Side-chain chemistry of a minibinder against Shewanella ribosomal-protein-serine acetyltransferase

This site on the ribosomal-protein-serine acetyltransferase of Shewanella poses a mixed chemical problem. A binder must satisfy the backbone hydrogen bonds of an exposed strand edge while accommodating the nonpolar and charged side chains around it. The starting design, a 64-residue minibinder, pairs a strand with that edge and lays a helix alongside. All structures and outcomes here are computed, and none is measured.

Target sequence: MIALYTDRLVIRTIQQNDWSNVLAINSDQTVLTHIRPVTSTADIESTFKQRLEPWSYDSGEWLTLIIETIQDKTFVGLTGFYKESEAMNRAEVGYLISPNQQGLGYGTESLKEVIDWGIHEFNIQKFIGYCAVDNIGSAQVMRKCGFIQEGLLRQNHQIGDRQIDEYLFGLLQSDIRI

Starting binder: MSEEEILDALRDLVKRVAERLKGTNLKMILSVTKDPDGEVDIRQPVDKSVFTEEELKELEEILR

The predicted pose of the binder on its target:
Amino acid sequence: MIALYTDRLVIRTIQQNDWSNVLAINSDQTVLTHIRPVTSTADIESTFKQRLEPWSYDSGEWLTLIIETIQDKTFVGLTGFYKESEAMNRAEVGYLISPNQQGLGYGTESLKEVIDWGIHEFNIQKFIGYCAVDNIGSAQVMRKCGFIQEGLLRQNHQIGDRQIDEYLFGLLQSDIRI
Amino acid sequence: MSEEEILDALRDLVKRVAERLKGTNLKMILSVTKDPDGEVDIRQPVDKSVFTEEELKELEEILR
């Protein structure tokens, strides 16, 4: 069980009763427009069931955490990371924010806490993240968390029949004063 | 307690602590990790004085 608390948010282990919120956010084209195509309910459910299983950082599997408000348990979104490189102890971050919860600083607030926790718990040396160049909100979240743009990767991702340019962002543990 | 019951109890404690800290420069930072073996890792600010003795006892009881 994981529970990380910020001023407004809890970032916590996914539970069986989160299914309706997980289905809704993964079925929302406006959420996924810069990330991936919407898949079938069966595919979303298969991934959800996998994410309910016990997680370890050394597994290399995605950690998926629920973001919700402390005050009234309002669902905000999903966040997490996985060990992208064993040799470098580097993790890749990812997050989705519900459309009605965007523009409130929740993406930045939650990601900062996840990063601080990941450093303390696993001694993660570097975080990376990708975002579509047109995903202005995601790029702002990355920069506000202290990520530095390390590259522009031309035609690095495909969404349907579109090839998407992506920013590569990086954040070193040494960039954060403990 | 189930994980859901633990999360609900933690939420109620955290709300009370946040209300008590209103108008101060003190910030509560709480991270809880409980592995399948029942071991609990609790991260708090370096200065535990942010929590009262009663709040710390309640936290320990929730995570027992």

Each variant is made from the template, meaning the best design so far. Mutated positions belong to the binder, and target residues are labelled as such.

1. The mutation is L to F at position 10, where the helix rests against target Y5. With this change, the binder ends up binding worse in the prediction. No reliable pose emerges, so the idea that the ring is too bulky remains a guess. The template keeps L10.

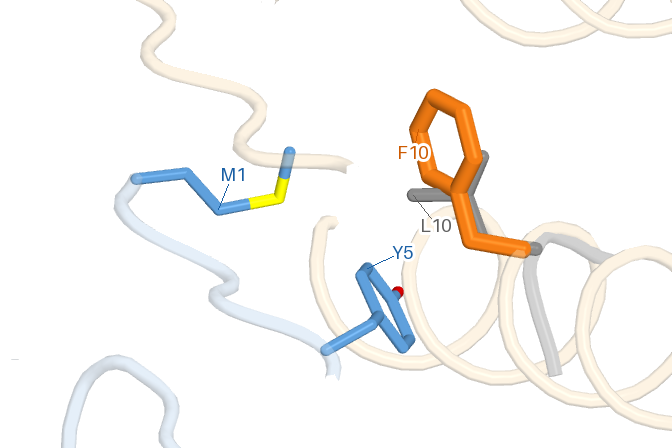
L to F at position 10, with the old side chain gray, the new one orange, and target M1 and Y5 blue. The close-ups each come from a single predicted structure, whose polar contacts are dashed; some don't hold up in repeat predictions, and the text doesn't count them.

2. Helix residue R11 hydrogen bonds to the backbone of target I70 and Q71 and lies against target K73. Introduce R to L at position 11 and what you get is no real shift in predicted binding. Leucine packs against target I70 and K73, so nonpolar contact may compensate for the lost hydrogen bonds. R11 stays.

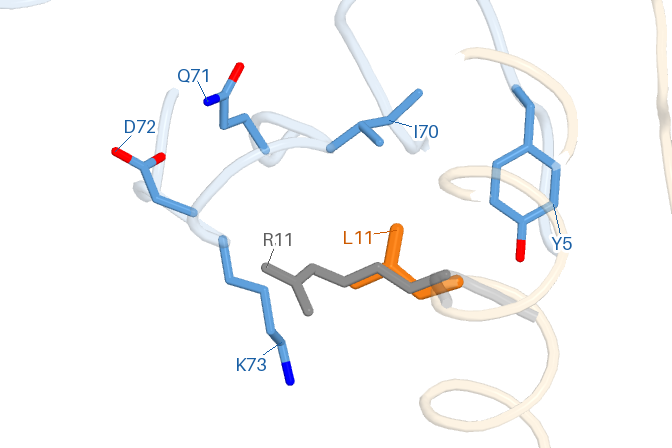
R to L at position 11, with target Y5, I70, Q71, D72 and K73.

3. A to L at position 18 enlarges a helix residue that has no consistent target contact. Against the template, predicted binding is far stronger. Leucine reaches target I70, probably burying nonpolar surface that alanine is too short to cover. This variant becomes the template.

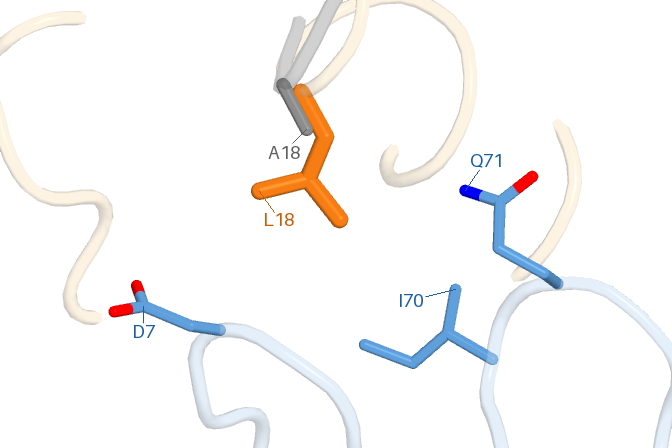
A to L at position 18, with target D7, I70 and Q71.

4. R to V at position 11 replaces the arginine that engages target I70, Q71 and K73. On this prediction, the mutation would make binding far weaker. Valine only grazes target Y5 and I70. Shorter than leucine and less suited to a helix, it seems to give up the hydrogen bonds with little packing in return. R11 stays.

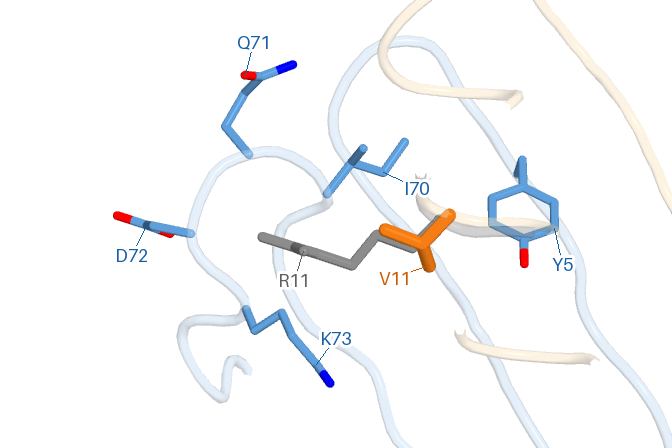
R to V at position 11, with target Y5, I70, Q71, D72 and K73.

5. Strand residue K34 pairs backbone to backbone with target M1 and also packs against it. As for K to L at position 34, the binder ends up binding far worse in the model. The variant has no dependable pose, so contacts cannot explain the loss. The template keeps K34.

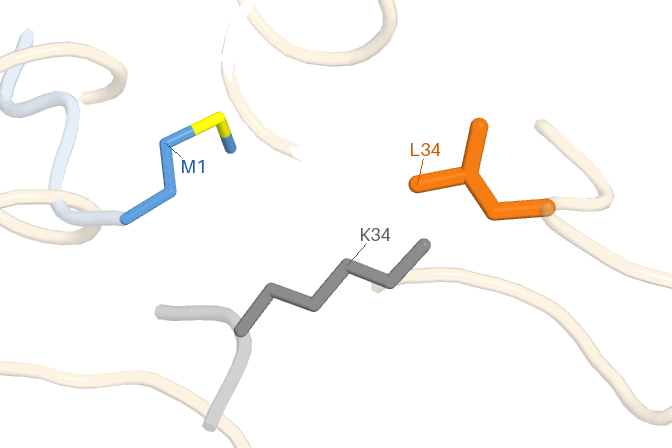
K to L at position 34, laid onto the earlier design's pose, with target M1.

6. On the binder's second strand, D41 sits near the like charge of target E121, while R43 forms a salt bridge with target E113 and leans on target H120. Introduce D to S at position 41 with R to Y at position 43, and predicted binding is about the same. S41 hydrogen bonds to target E121, and Y43 keeps the packing on target H120. Relief of repulsion may offset the lost salt bridge, but neither mutation is isolated, and neither is kept.

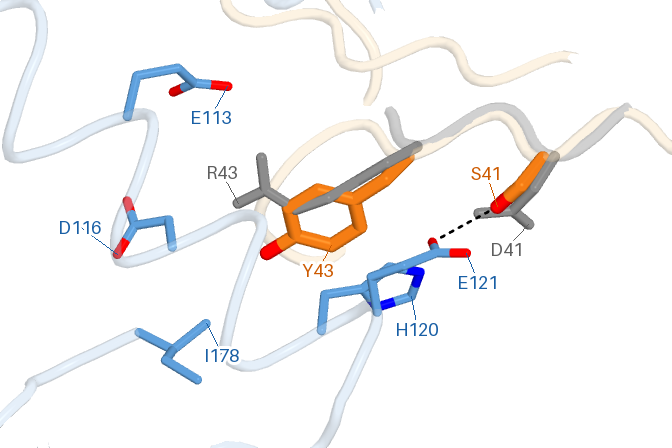
D to S at position 41 and R to Y at position 43, with target E113, D116, H120, E121 and I178.

7. K to R at position 27 alters a loop residue that forms a salt bridge with target D7. Against the template, modelled binding is equivalent. Arginine keeps the charge but hardly meets target D7, suggesting that this salt bridge contributes little. K27 stays.

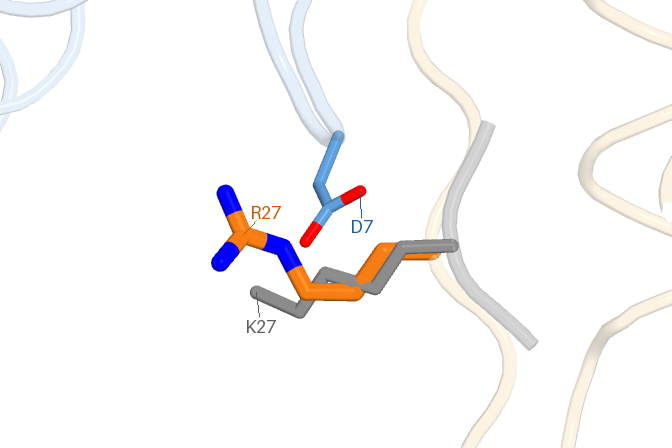
K to R at position 27, with target D7.

8. L to H at position 30 changes a strand residue that both pairs with the backbone of target Y5 and packs against it. On this prediction, binding would be far weaker. The backbone bond survives, but the packing goes, as do the links from binder S31 and R43 to target E113. The more polar histidine probably covers the tyrosine poorly. L30 stays.

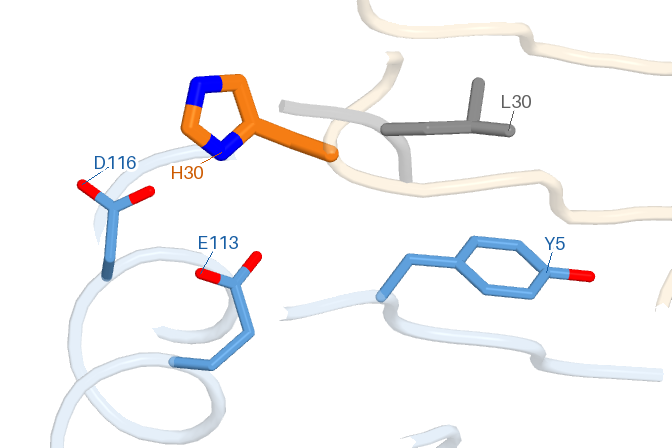
L to H at position 30, with target Y5, E113 and D116.

9. K to N at position 34 shortens the side chain lying against target M1. The binder ends up with worse predicted binding. Asparagine retains the backbone pairing without the packing, and binder S31 loses its hydrogen bond to target E113. Since leucine also fares badly, the position may need lysine's combination of length and a charged tip. K34 stays.

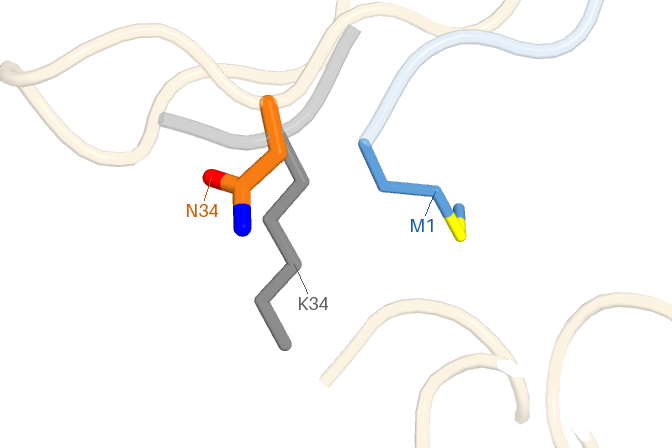
K to N at position 34, with target M1.

10. Loop residue I29 makes no lasting contact with the target. Introduce I to S at position 29 and what you get is an improvement in predicted binding. Serine hydrogen bonds to target E113, taking over from binder S31, and binder M28 gains contact with target T6. A small hydroxyl group plausibly suits this acidic neighbourhood better than a branched hydrocarbon. The mutation is carried forward.

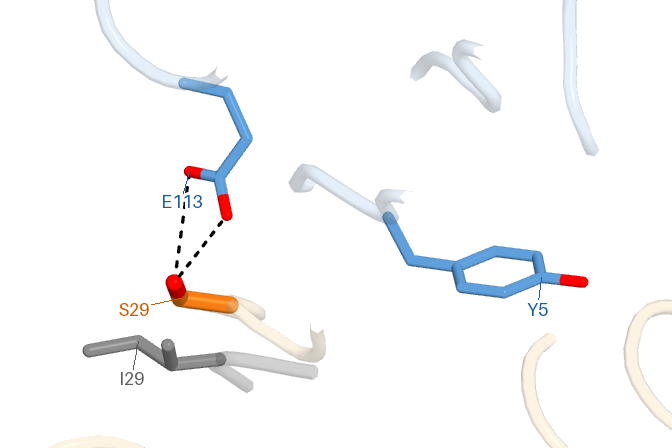
I to S at position 29, with target Y5 and E113.

11. This variant combines N to G at position 25 with M to I at position 28, both in the loop. N25 has no stable target contact, while M28 touches target Y5, T6 and D7. Against the template, computed binding is stronger. G25 makes no steady contact either, and I28 keeps the backbone hydrogen bond to target D7 but packs only against target T6. Contacts do not explain the gain, though either mutation might favor the loop's bound shape. Both join the template.

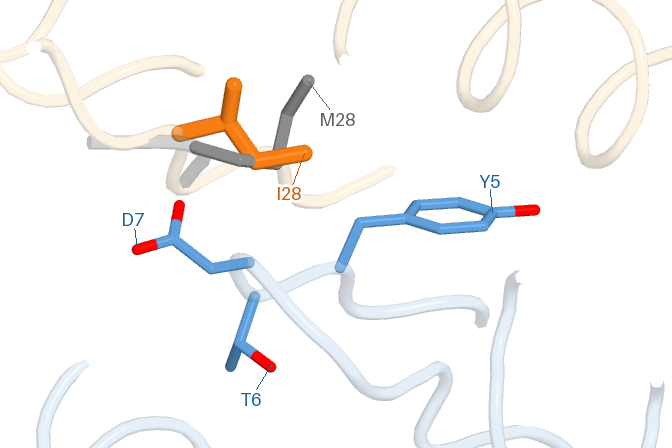
M to I at position 28, with target Y5, T6 and D7.

12. P to K at position 45 replaces a loop proline with no persistent target contact. On this prediction, the mutation would make binding weaker. Lysine forms salt bridges with target E113 and D116, yet binder I28 loses its packing against target T6. Exposed charge pairs may be worth less than the rigidity proline provides. P45 stays.

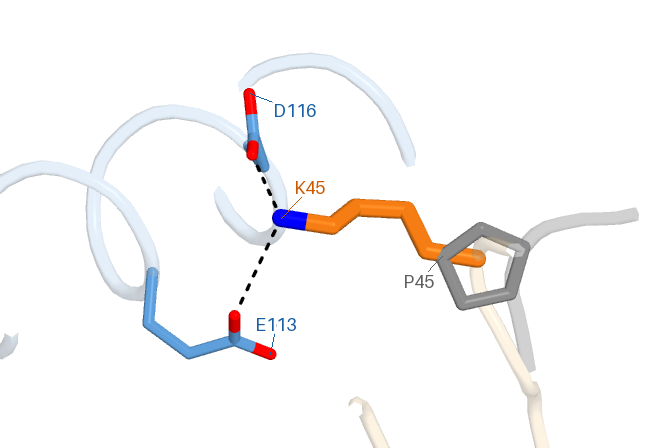
P to K at position 45, with target E113 and D116.

13. R to A at position 11 comes with T to I at position 33. R11 engages target I70, Q71 and K73, while strand residue T33 sits against target I2 and W117. With this pair, the binder ends up binding far worse in the model. Alanine only brushes target Y5 and I70, whereas isoleucine keeps threonine's partners. Losing the arginine contacts could be costly, but this variant cannot apportion the blame. Neither mutation is kept.

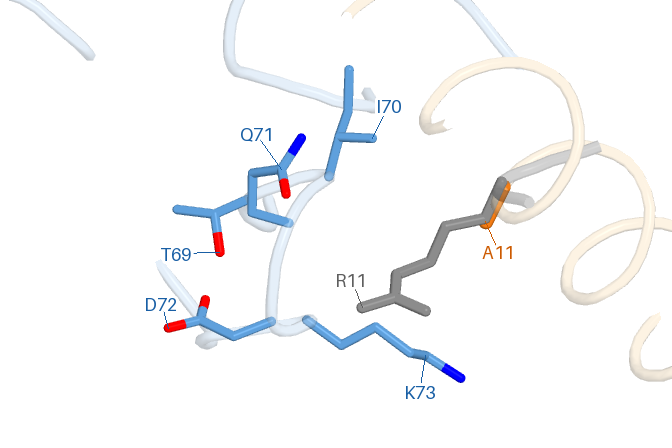
R to A at position 11, with target T69, I70, Q71, D72 and K73.

14. Introduce T to I at position 33 alone, where threonine touches target I2 and W117, and what you get is a steep decline in predicted binding. Isoleucine meets the same residues, so the contacts offer no explanation, though threonine's smaller size or hydroxyl may matter. This mutation could also account for the preceding loss, leaving alanine's effect unresolved. T33 stays.

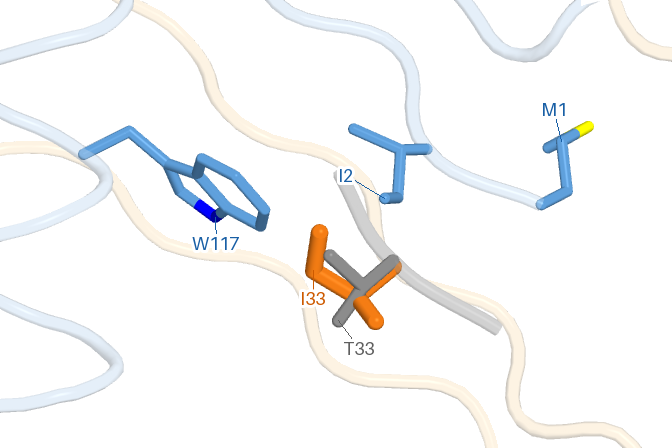
T to I at position 33, with target M1, I2 and W117.

15. R to L at position 43 removes an arginine that now hydrogen bonds to target H120 and packs against it. Against the template, predicted binding is far weaker. Leucine keeps only the packing, and contacts shift around target W117. Given that tyrosine is tolerated alongside S41, a long side chain with a polar end may be what fits here. R43 stays.

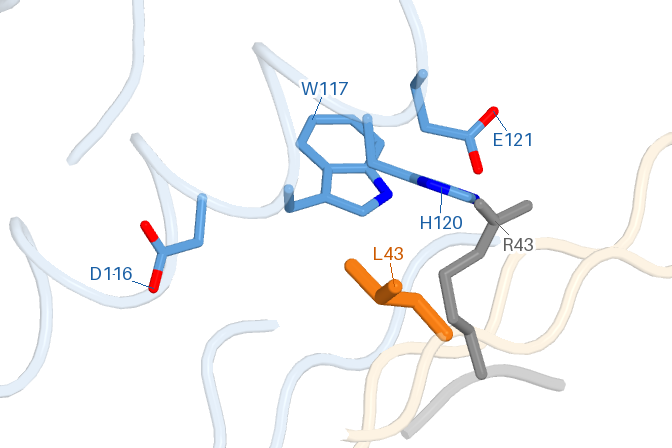
R to L at position 43, with target D116, W117, H120 and E121.

16. I to F at position 6 and V to M at position 14 enlarge two helix residues. I6 contacts target M1, and V14 contacts target Y5 and I70. On this prediction, the pair would make binding far weaker. F6 still meets target M1, but M14 loses target I70, and binder T33 and K34 lose packing against target W117 and M1, respectively. Added bulk at either position may unseat the binder. Neither mutation is kept.

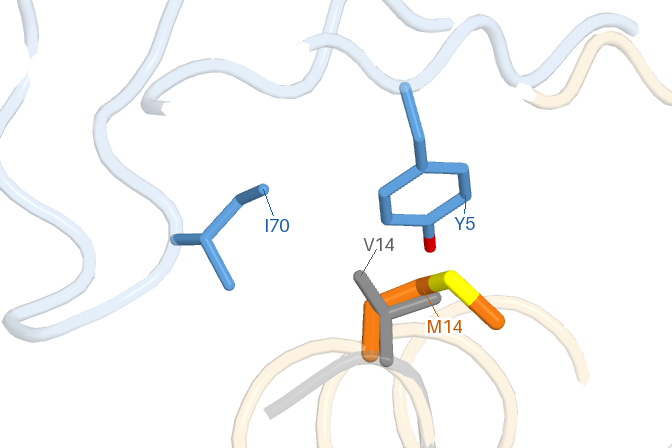
V to M at position 14, with target Y5 and I70.

17. In the helix, E4 hydrogen bonds to target N17, and L10 now only skims target M1 and Y5. As for E to F at position 4 with L to E at position 10, the binder ends up with worse computed binding. F4 lies against target Q15 and N17, E10 hydrogen bonds to target Y5, and binder K34 loses its packing against target M1. Partly burying a carboxylate may outweigh the new contacts, although either mutation could be responsible. The template is unchanged.

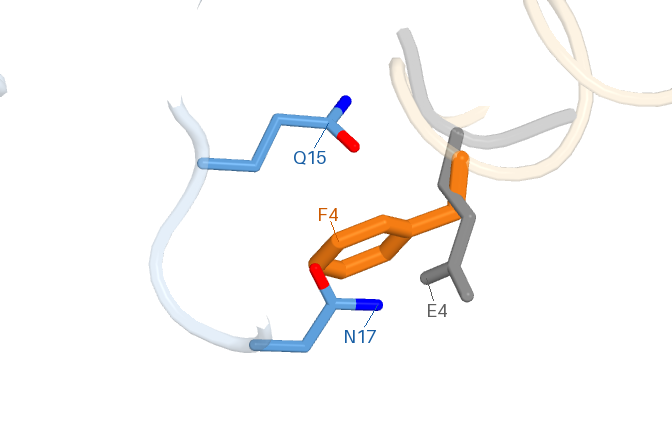
E to F at position 4, with target Q15 and N17.

18. Helix residue D8 forms a salt bridge with target K73. Introduce D to N at position 8 and there is no clear shift in predicted binding. The neutral amide scarcely contacts the lysine, so this charge pair appears dispensable, perhaps because water competes for both partners. D8 stays.

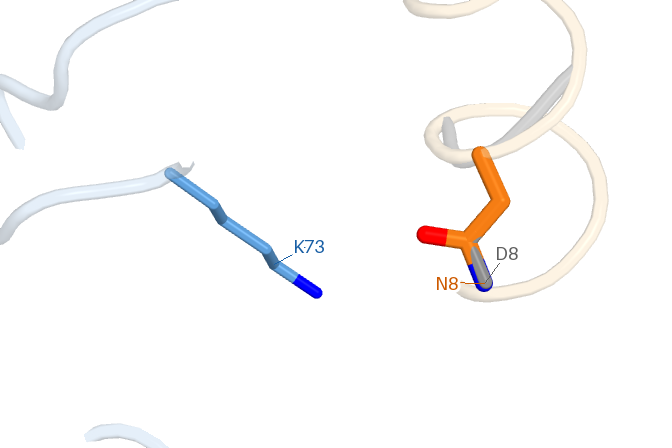
D to N at position 8, with target K73.

The best design overall is variant 11, which carries A to L at position 18, N to G at position 25, M to I at position 28 and I to S at position 29. It is predicted to bind far better than the starting design, and its interface is modelled with confidence.

Final binder: MSEEEILDALRDLVKRVLERLKGTGLKISLSVTKDPDGEVDIRQPVDKSVFTEEELKELEEILR

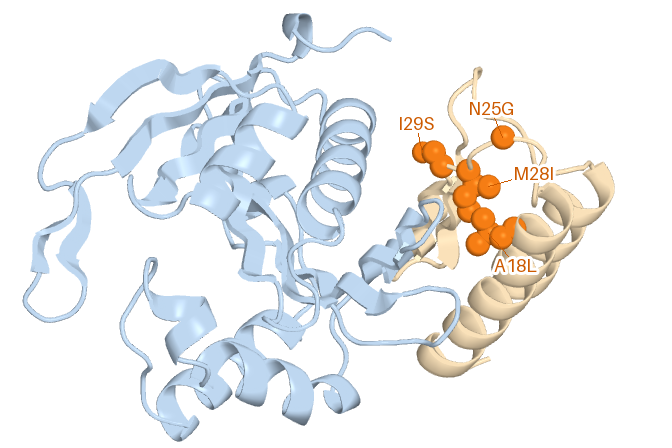
The final complex, with the target pale blue, the binder pale orange and the side chains that differ from the start as orange spheres.

The predictions favor a binder whose strand pairs with target Y5, A3 and M1 through positions 30, 32 and 34. Side chains matter along this strand too: nonpolar leucine is preferred at 30, small polar threonine at 33 and long, charged lysine at 34. On the helix, the clearest gain comes from leucine at 18, which joins V14 in covering target I70. Position 11 appears to need enough reach to meet target I70 and K73, as arginine and leucine do.

In the loop, the predictions favor serine at 29 facing target E113, glycine at 25 together with isoleucine at 28, and proline at 45. Against target H120, position 43 seems to need a long side chain capable of hydrogen bonding. The changes to avoid are phenylalanine at 10, valine at 11, combined enlargement at 6 and 14, histidine at 30, and purely aliphatic replacements at 33, 34 and 43. Salt bridges are a poor guide here, since losing them at 8 or 27 costs little and adding them at 45 accompanies weaker predicted binding.